# Substitutions in a minibinder against a shikimate dehydrogenase family protein

The target is a shikimate dehydrogenase family protein from Enterobacterales, possibly a single domain of it.

Target sequence: MKPMVINGSTRLYGIAGDPVAQVKTPELLNSFFQQTGINAVCVPLQVATSGFEASLRGVMQLSNLDGLVITVPHKVRACALTESLSAEALRVGAVNVLRRCEDGGWHGDMFDGTGLTVGLLRLGFVLKGQHVKQLGAGGSGVCHSVRS

Starting binder sequence: SDDDEEERRQIQIEAPEIAFLLPDKLSEEEFSDLLRFLFRVIVSYEDPDLTEEEIRRRGDRRHRRVMRRIDRLRRRR

All structures and binding effects here are predicted by computation, not measured in a laboratory.

## Trial 1: P16V

Q: The binder's P16, in helix 1, rests against the target's F111 and L116. What does valine do here?

A: It comes out ahead in the prediction, and P16V becomes the current lead. V16 only grazes target F111 and T114, while binder F20 gains target L120 and binder F31 loses two contacts. The benefit may lie in the helix itself, since valine supplies the backbone hydrogen bond donor that proline lacks.

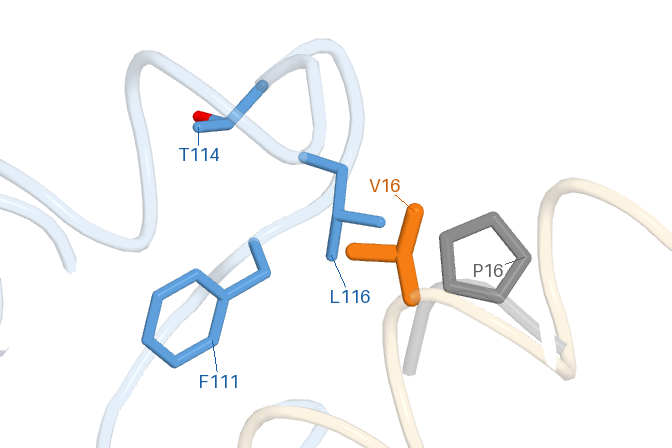
P16V beside target F111, T114 and L116, with the old side chain gray, the new one orange and target residues blue. Here and below, any dashes link polar atoms that lie close in one sampled model; the discussion ignores those that don't recur across predictions.

## Trial 2: P23K

Q: The binder's P23, also in helix 1, touches target L123. How does lysine compare?

A: The prediction is about level, so the current lead stays. K23 keeps L123 and reaches target R99, but the two positive charges may repel enough to cancel the added contact.

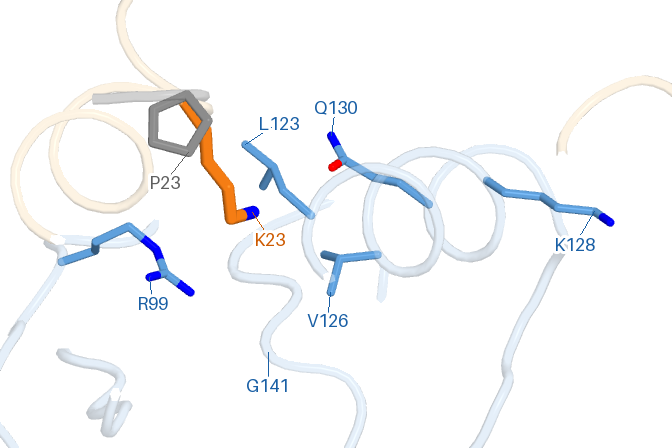
P23K with target R99 and L123.

## Trial 3: K25H+I42E+R76Q

Q: Binder loop residue K25 touches target Y13 and D66 and hydrogen-bonds to the backbone of R100. Binder I42 and R76 have no consistent target partner. What happens when all three change?

A: The variant falls far behind in the prediction and is dropped. H25 retains only D66, E42 brings a charge beside the target's nonpolar L116, and Q76 remains uninvolved. Either of the first two could be costly, but their effects cannot be separated.

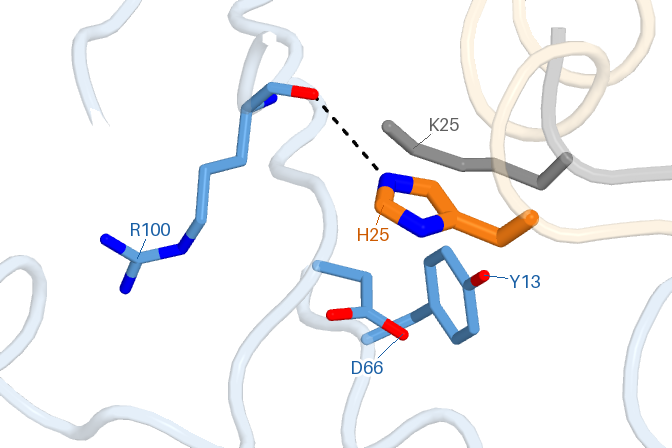
K25H with target Y13, D66 and R100.

## Trial 4: E28L+F31V+F37T

Q: In binder helix 2, E28 has no regular contact, F31 meets target L120 and F125, and F37 lies across target L28, S31, F32 and Q35. How does this trio of substitutions fare?

A: It comes out far behind and is discarded. Binder L28 and V31 hold no contacts, and T37 reaches just target F32 and T36. The binder repositions, and its E14 loses two hydrogen bonds to the target backbone. Removing two aromatic rings plausibly weakens the packing, though no single substitution can be blamed.

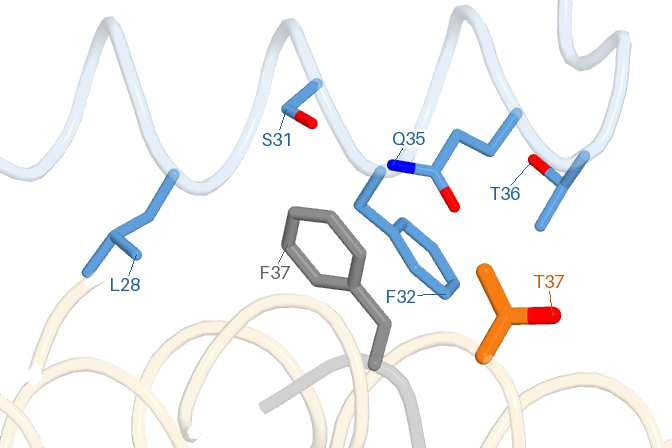
F37T with target L28, S31, F32, Q35 and T36.

## Trial 5: L21E

Q: The binder's L21, in helix 1, nestles against target strand residues Y13, G67, L68 and V69. What if it becomes glutamate?

A: The prediction puts it far behind, and leucine stays. The binder can no longer be placed reliably, so its new contacts are unknown. Burying a charge in this largely nonpolar site is the likely problem.

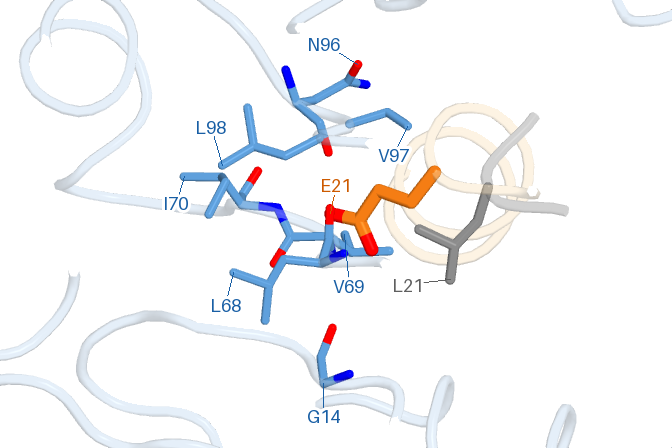
L21E, overlaid on the earlier design's pose, with target L68, V69 and V97.

## Trial 6: L73H

Q: L73, in binder helix 3, leans on target L121. Does histidine make a difference?

A: The two designs are roughly tied, and the current lead is kept. H73 still touches L121, suggesting that this contact does not require leucine.

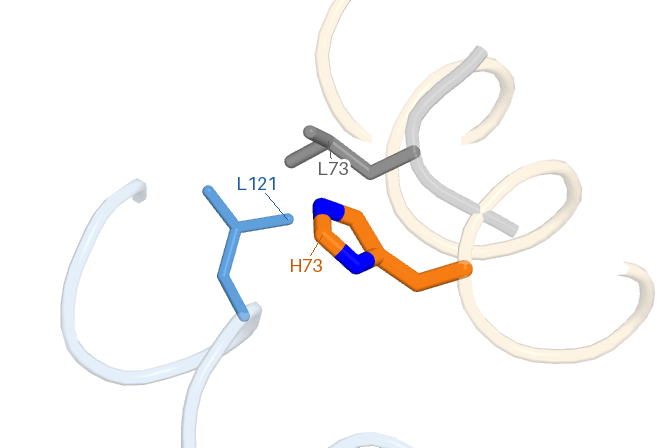
L73H with target L121.

## Trial 7: E7Q

Q: E7, early in binder helix 1, just brushes target K24. What follows from removing its charge?

A: The prediction hardly moves, and E7 stays. Q7 brushes K24 just as lightly, so the opposite charges probably contribute little here.

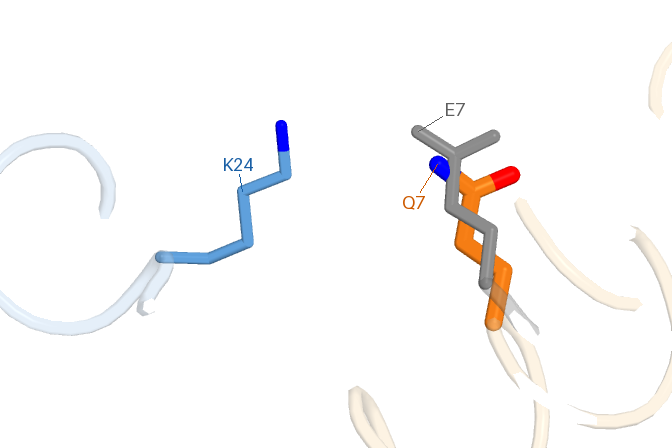
E7Q with target K24.

## Trial 8: K25R+V41F+R74F

Q: Binder K25 engages target Y13, D66 and the R100 backbone, binder V41 touches target L28, and binder R74 touches target V126. How do an arginine and two phenylalanines fare?

A: They finish far behind and are not kept. R25 loses Y13 but keeps the R100 bond and forms a salt bridge with D66. F41 still meets L28, and F74 lies against target G124 and K128. These contacts do not explain so large a drop, although both variants that replace K25 lose its contact with Y13.

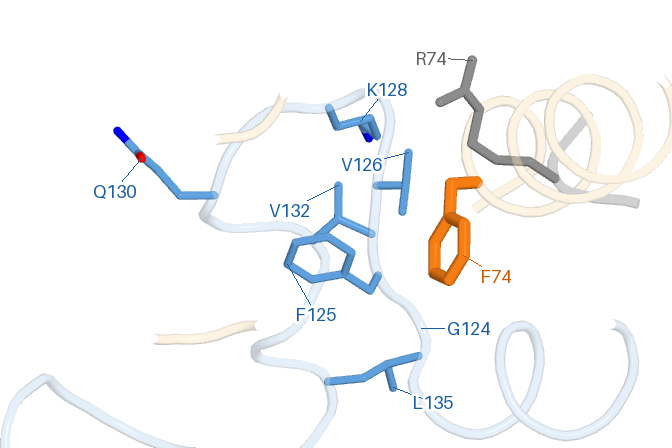
R74F with target G124, F125, V126 and K128.

## Trial 9: A19G

Q: A19, in binder helix 1, makes only glancing contact with target L116. Does its methyl group matter?

A: Glycine comes out far behind, so alanine remains. G19 has the same faint contact, which leaves the interface no obvious explanation. Glycine's flexibility may destabilize the helix that presents binder L21 and its neighbors.

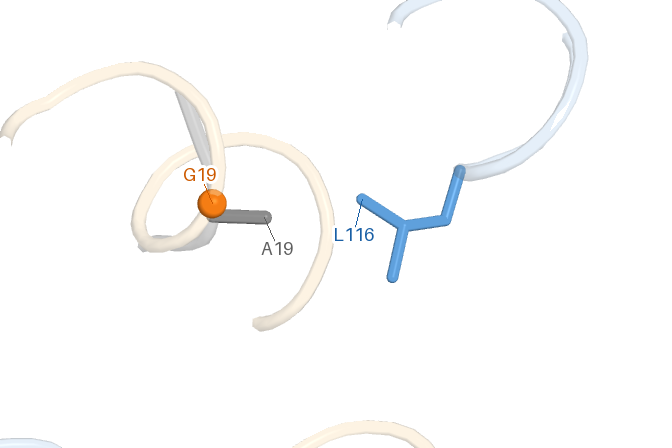
A19G with target L116.

## Trial 10: L21Y

Q: Binder L21 sits against target Y13, G67, L68 and V69. What does a larger, aromatic side chain do there?

A: This variant lands far behind in the prediction and is set aside. Y21 adds target V97 and R99 and hydrogen-bonds to the L68 and V69 backbone, yet binder K25 loses its bond to target R100 and binder F31 loses target L120. Together with L21E, this suggests a site that suits a moderately sized nonpolar residue, even over one that makes more contacts.

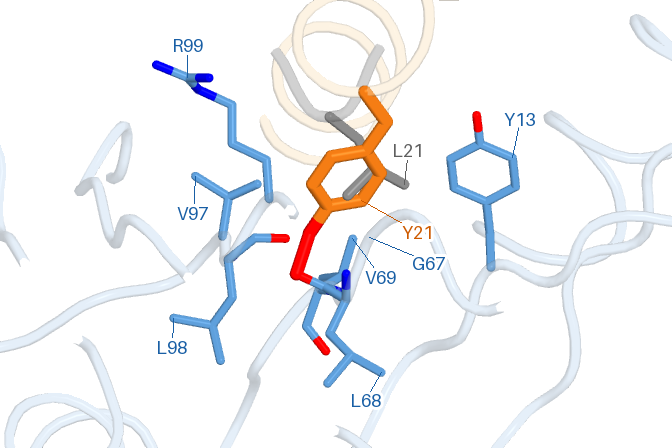
L21Y with target Y13, G67, L68, V69, V97 and R99.

## Trial 11: F20N+P23I+R77Q

Q: Binder F20 touches target F111, L116, G119, L120 and L123, and its backbone hydrogen-bonds to R99. Binder P23 touches L123, while the terminal R77 has no lasting partner. What do these substitutions achieve together?

A: They come out ahead, and all three join P16V in the current lead. The binder settles differently. N20 keeps the backbone bond, touches target V97 and L123, and adds hydrogen bonds to R99 and D109. I23 meets target R99, L123 and L127, and Q77 reaches K128. Polar pairing at position 20 and broader packing at 23 may both help, but the credit belongs to the set.

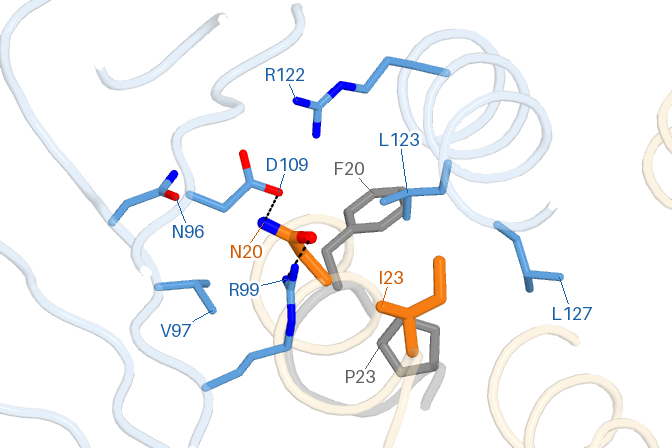
F20N and P23I with target V97, R99, D109, L123 and L127.

## Trial 12: A15L+E28D+L73M

Q: In the current lead, A15 grazes target L116, E28 has no regular partner, and L73 touches target F125. Where does changing all three leave the design?

A: It stands about level, so none is adopted. L15 sits more fully against L116, D28 forms a salt bridge with target K128, and M73 keeps F125. The added contacts may be too peripheral to matter, or the effects may cancel.

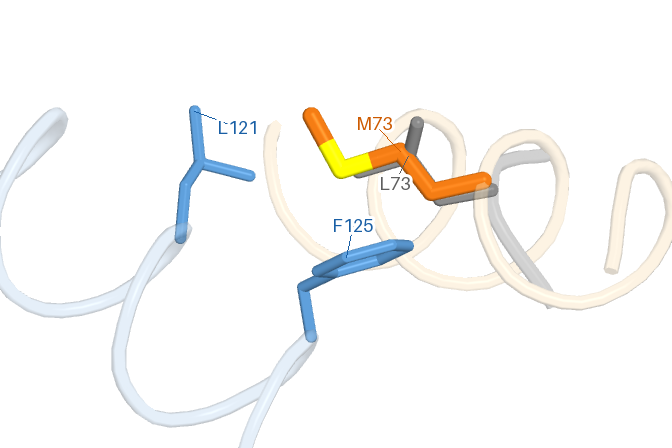
L73M with target L121 and F125.

## Trial 13: N20Y+L34F+L38I

Q: Binder N20 hydrogen-bonds to target R99 and D109, binder L34 touches target F32, and binder L38 has no consistent contact. How does this combination compare?

A: It comes out behind, and the current lead holds. Y20 keeps the backbone bond to R99 but trades the side-chain bonds for bonds to target H107. F34 still meets F32, and I38 stays uninvolved. The binder moves, weakening its E14's hold on target V23 and K24. The added bulk may cause this, though the responsible substitution is unknown.

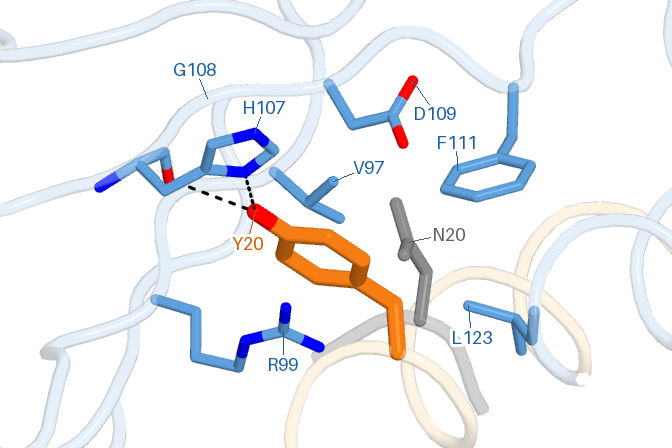
N20Y with target V97, R99, H107, D109 and F111.

## Trial 14: N20H

Q: Binder N20 touches target V97 and L123 as well as bonding to R99 and D109. What about histidine alone?

A: Neither design pulls ahead, and N20 stays. H20 retains V97, L123, the D109 bond and the backbone bond to R99. It loses the side-chain bond to R99 but gains target F111, so histidine seems able to fill much the same polar role.

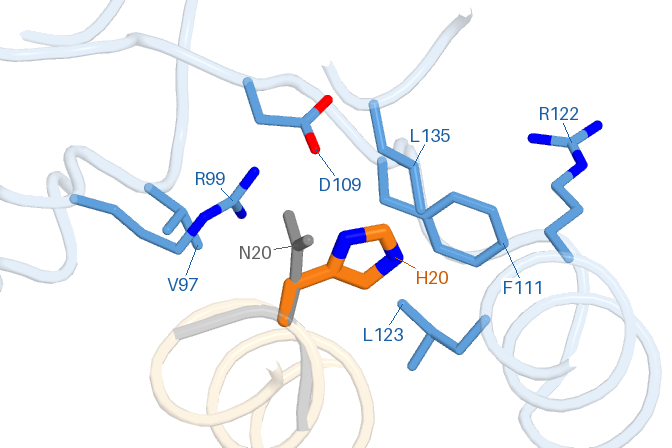
N20H with target V97, R99, D109, F111 and L123.

## Trial 15: E14T+L26W+I70W

Q: Binder E14 touches target V23 and K24 and hydrogen-bonds to the K24 and T25 backbone and to T25's side chain. Binder L26 meets target F32, and binder I70 skims target L120. What do a threonine and two tryptophans bring?

A: The design slips behind in the prediction and is not retained. T14 touches only T25, without hydrogen bonds. W26 spreads over target F32, F33 and I38, and W70 meets G124, but binder L22 loses target L29 and F33, and N20 loses its bond to D109. The lost interactions probably outweigh the new ones, though the substitutions are not tested separately.

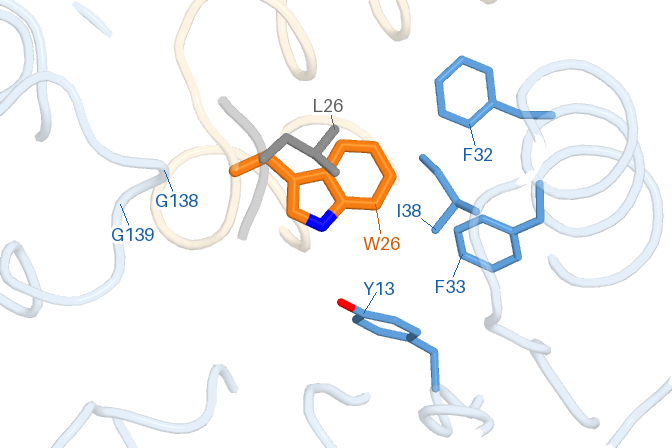
L26W with target Y13, F32, F33 and I38.

## Trial 16: R65E

Q: R65, in binder helix 3, makes no sustained contact with the target. Does reversing its charge matter?

A: The prediction is essentially unchanged, and the current lead stands. E65 also stays clear of the target, which probably explains the tolerance.

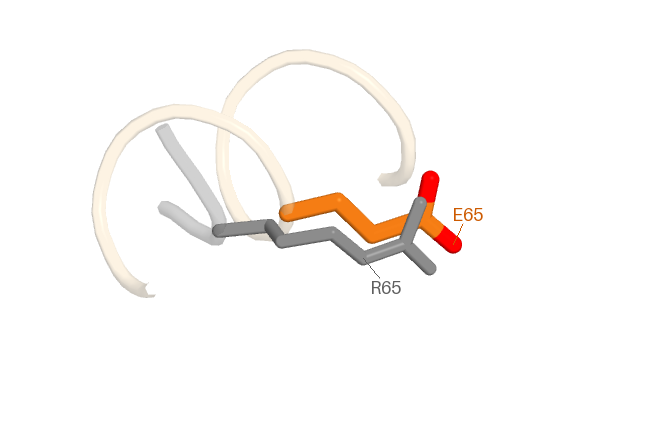
R65E, with no target residue near enough to draw.

## The final design

The best design carries P16V+F20N+P23I+R77Q. It comes out far ahead of the start in the prediction, with a confidently modelled interface.

Final binder sequence: SDDDEEERRQIQIEAVEIANLLIDKLSEEEFSDLLRFLFRVIVSYEDPDLTEEEIRRRGDRRHRRVMRRIDRLRRRQ

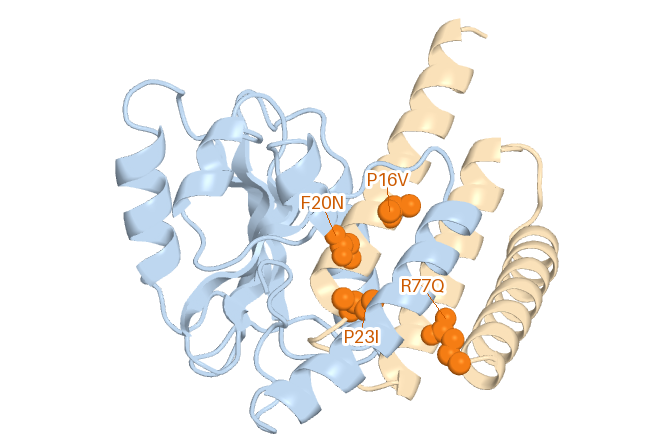
The final complex, with the target pale blue, the binder pale orange and side chains that differ from the start as orange spheres.

## What this target wants from a binder

The predictions favor an interface built around binder helix 1. The clearest preferences are leucine at 21, against target Y13 and G67 to V69, alanine over glycine at 19, and valine over proline at 16, near target F111 and L116.

Evidence from combined substitutions is less direct. It favors asparagine at binder position 20, where histidine does about as well, bonding to target R99 and D109, and isoleucine at 23 against target L123 and L127. It also supports keeping binder E14 for hydrogen bonds to target K24 and T25, binder K25 for target Y13, D66 and R100, and binder F37 across the target helix bearing L28 and F32. Binder I18 and L22 add nonpolar contacts but are untested. Binder positions 7, 65 and 73 tolerate the substitutions tried.

The predictions argue against a charge or a bulky ring at 21, against glycine at 19, and against adding contacts at the expense of established hydrogen bonds.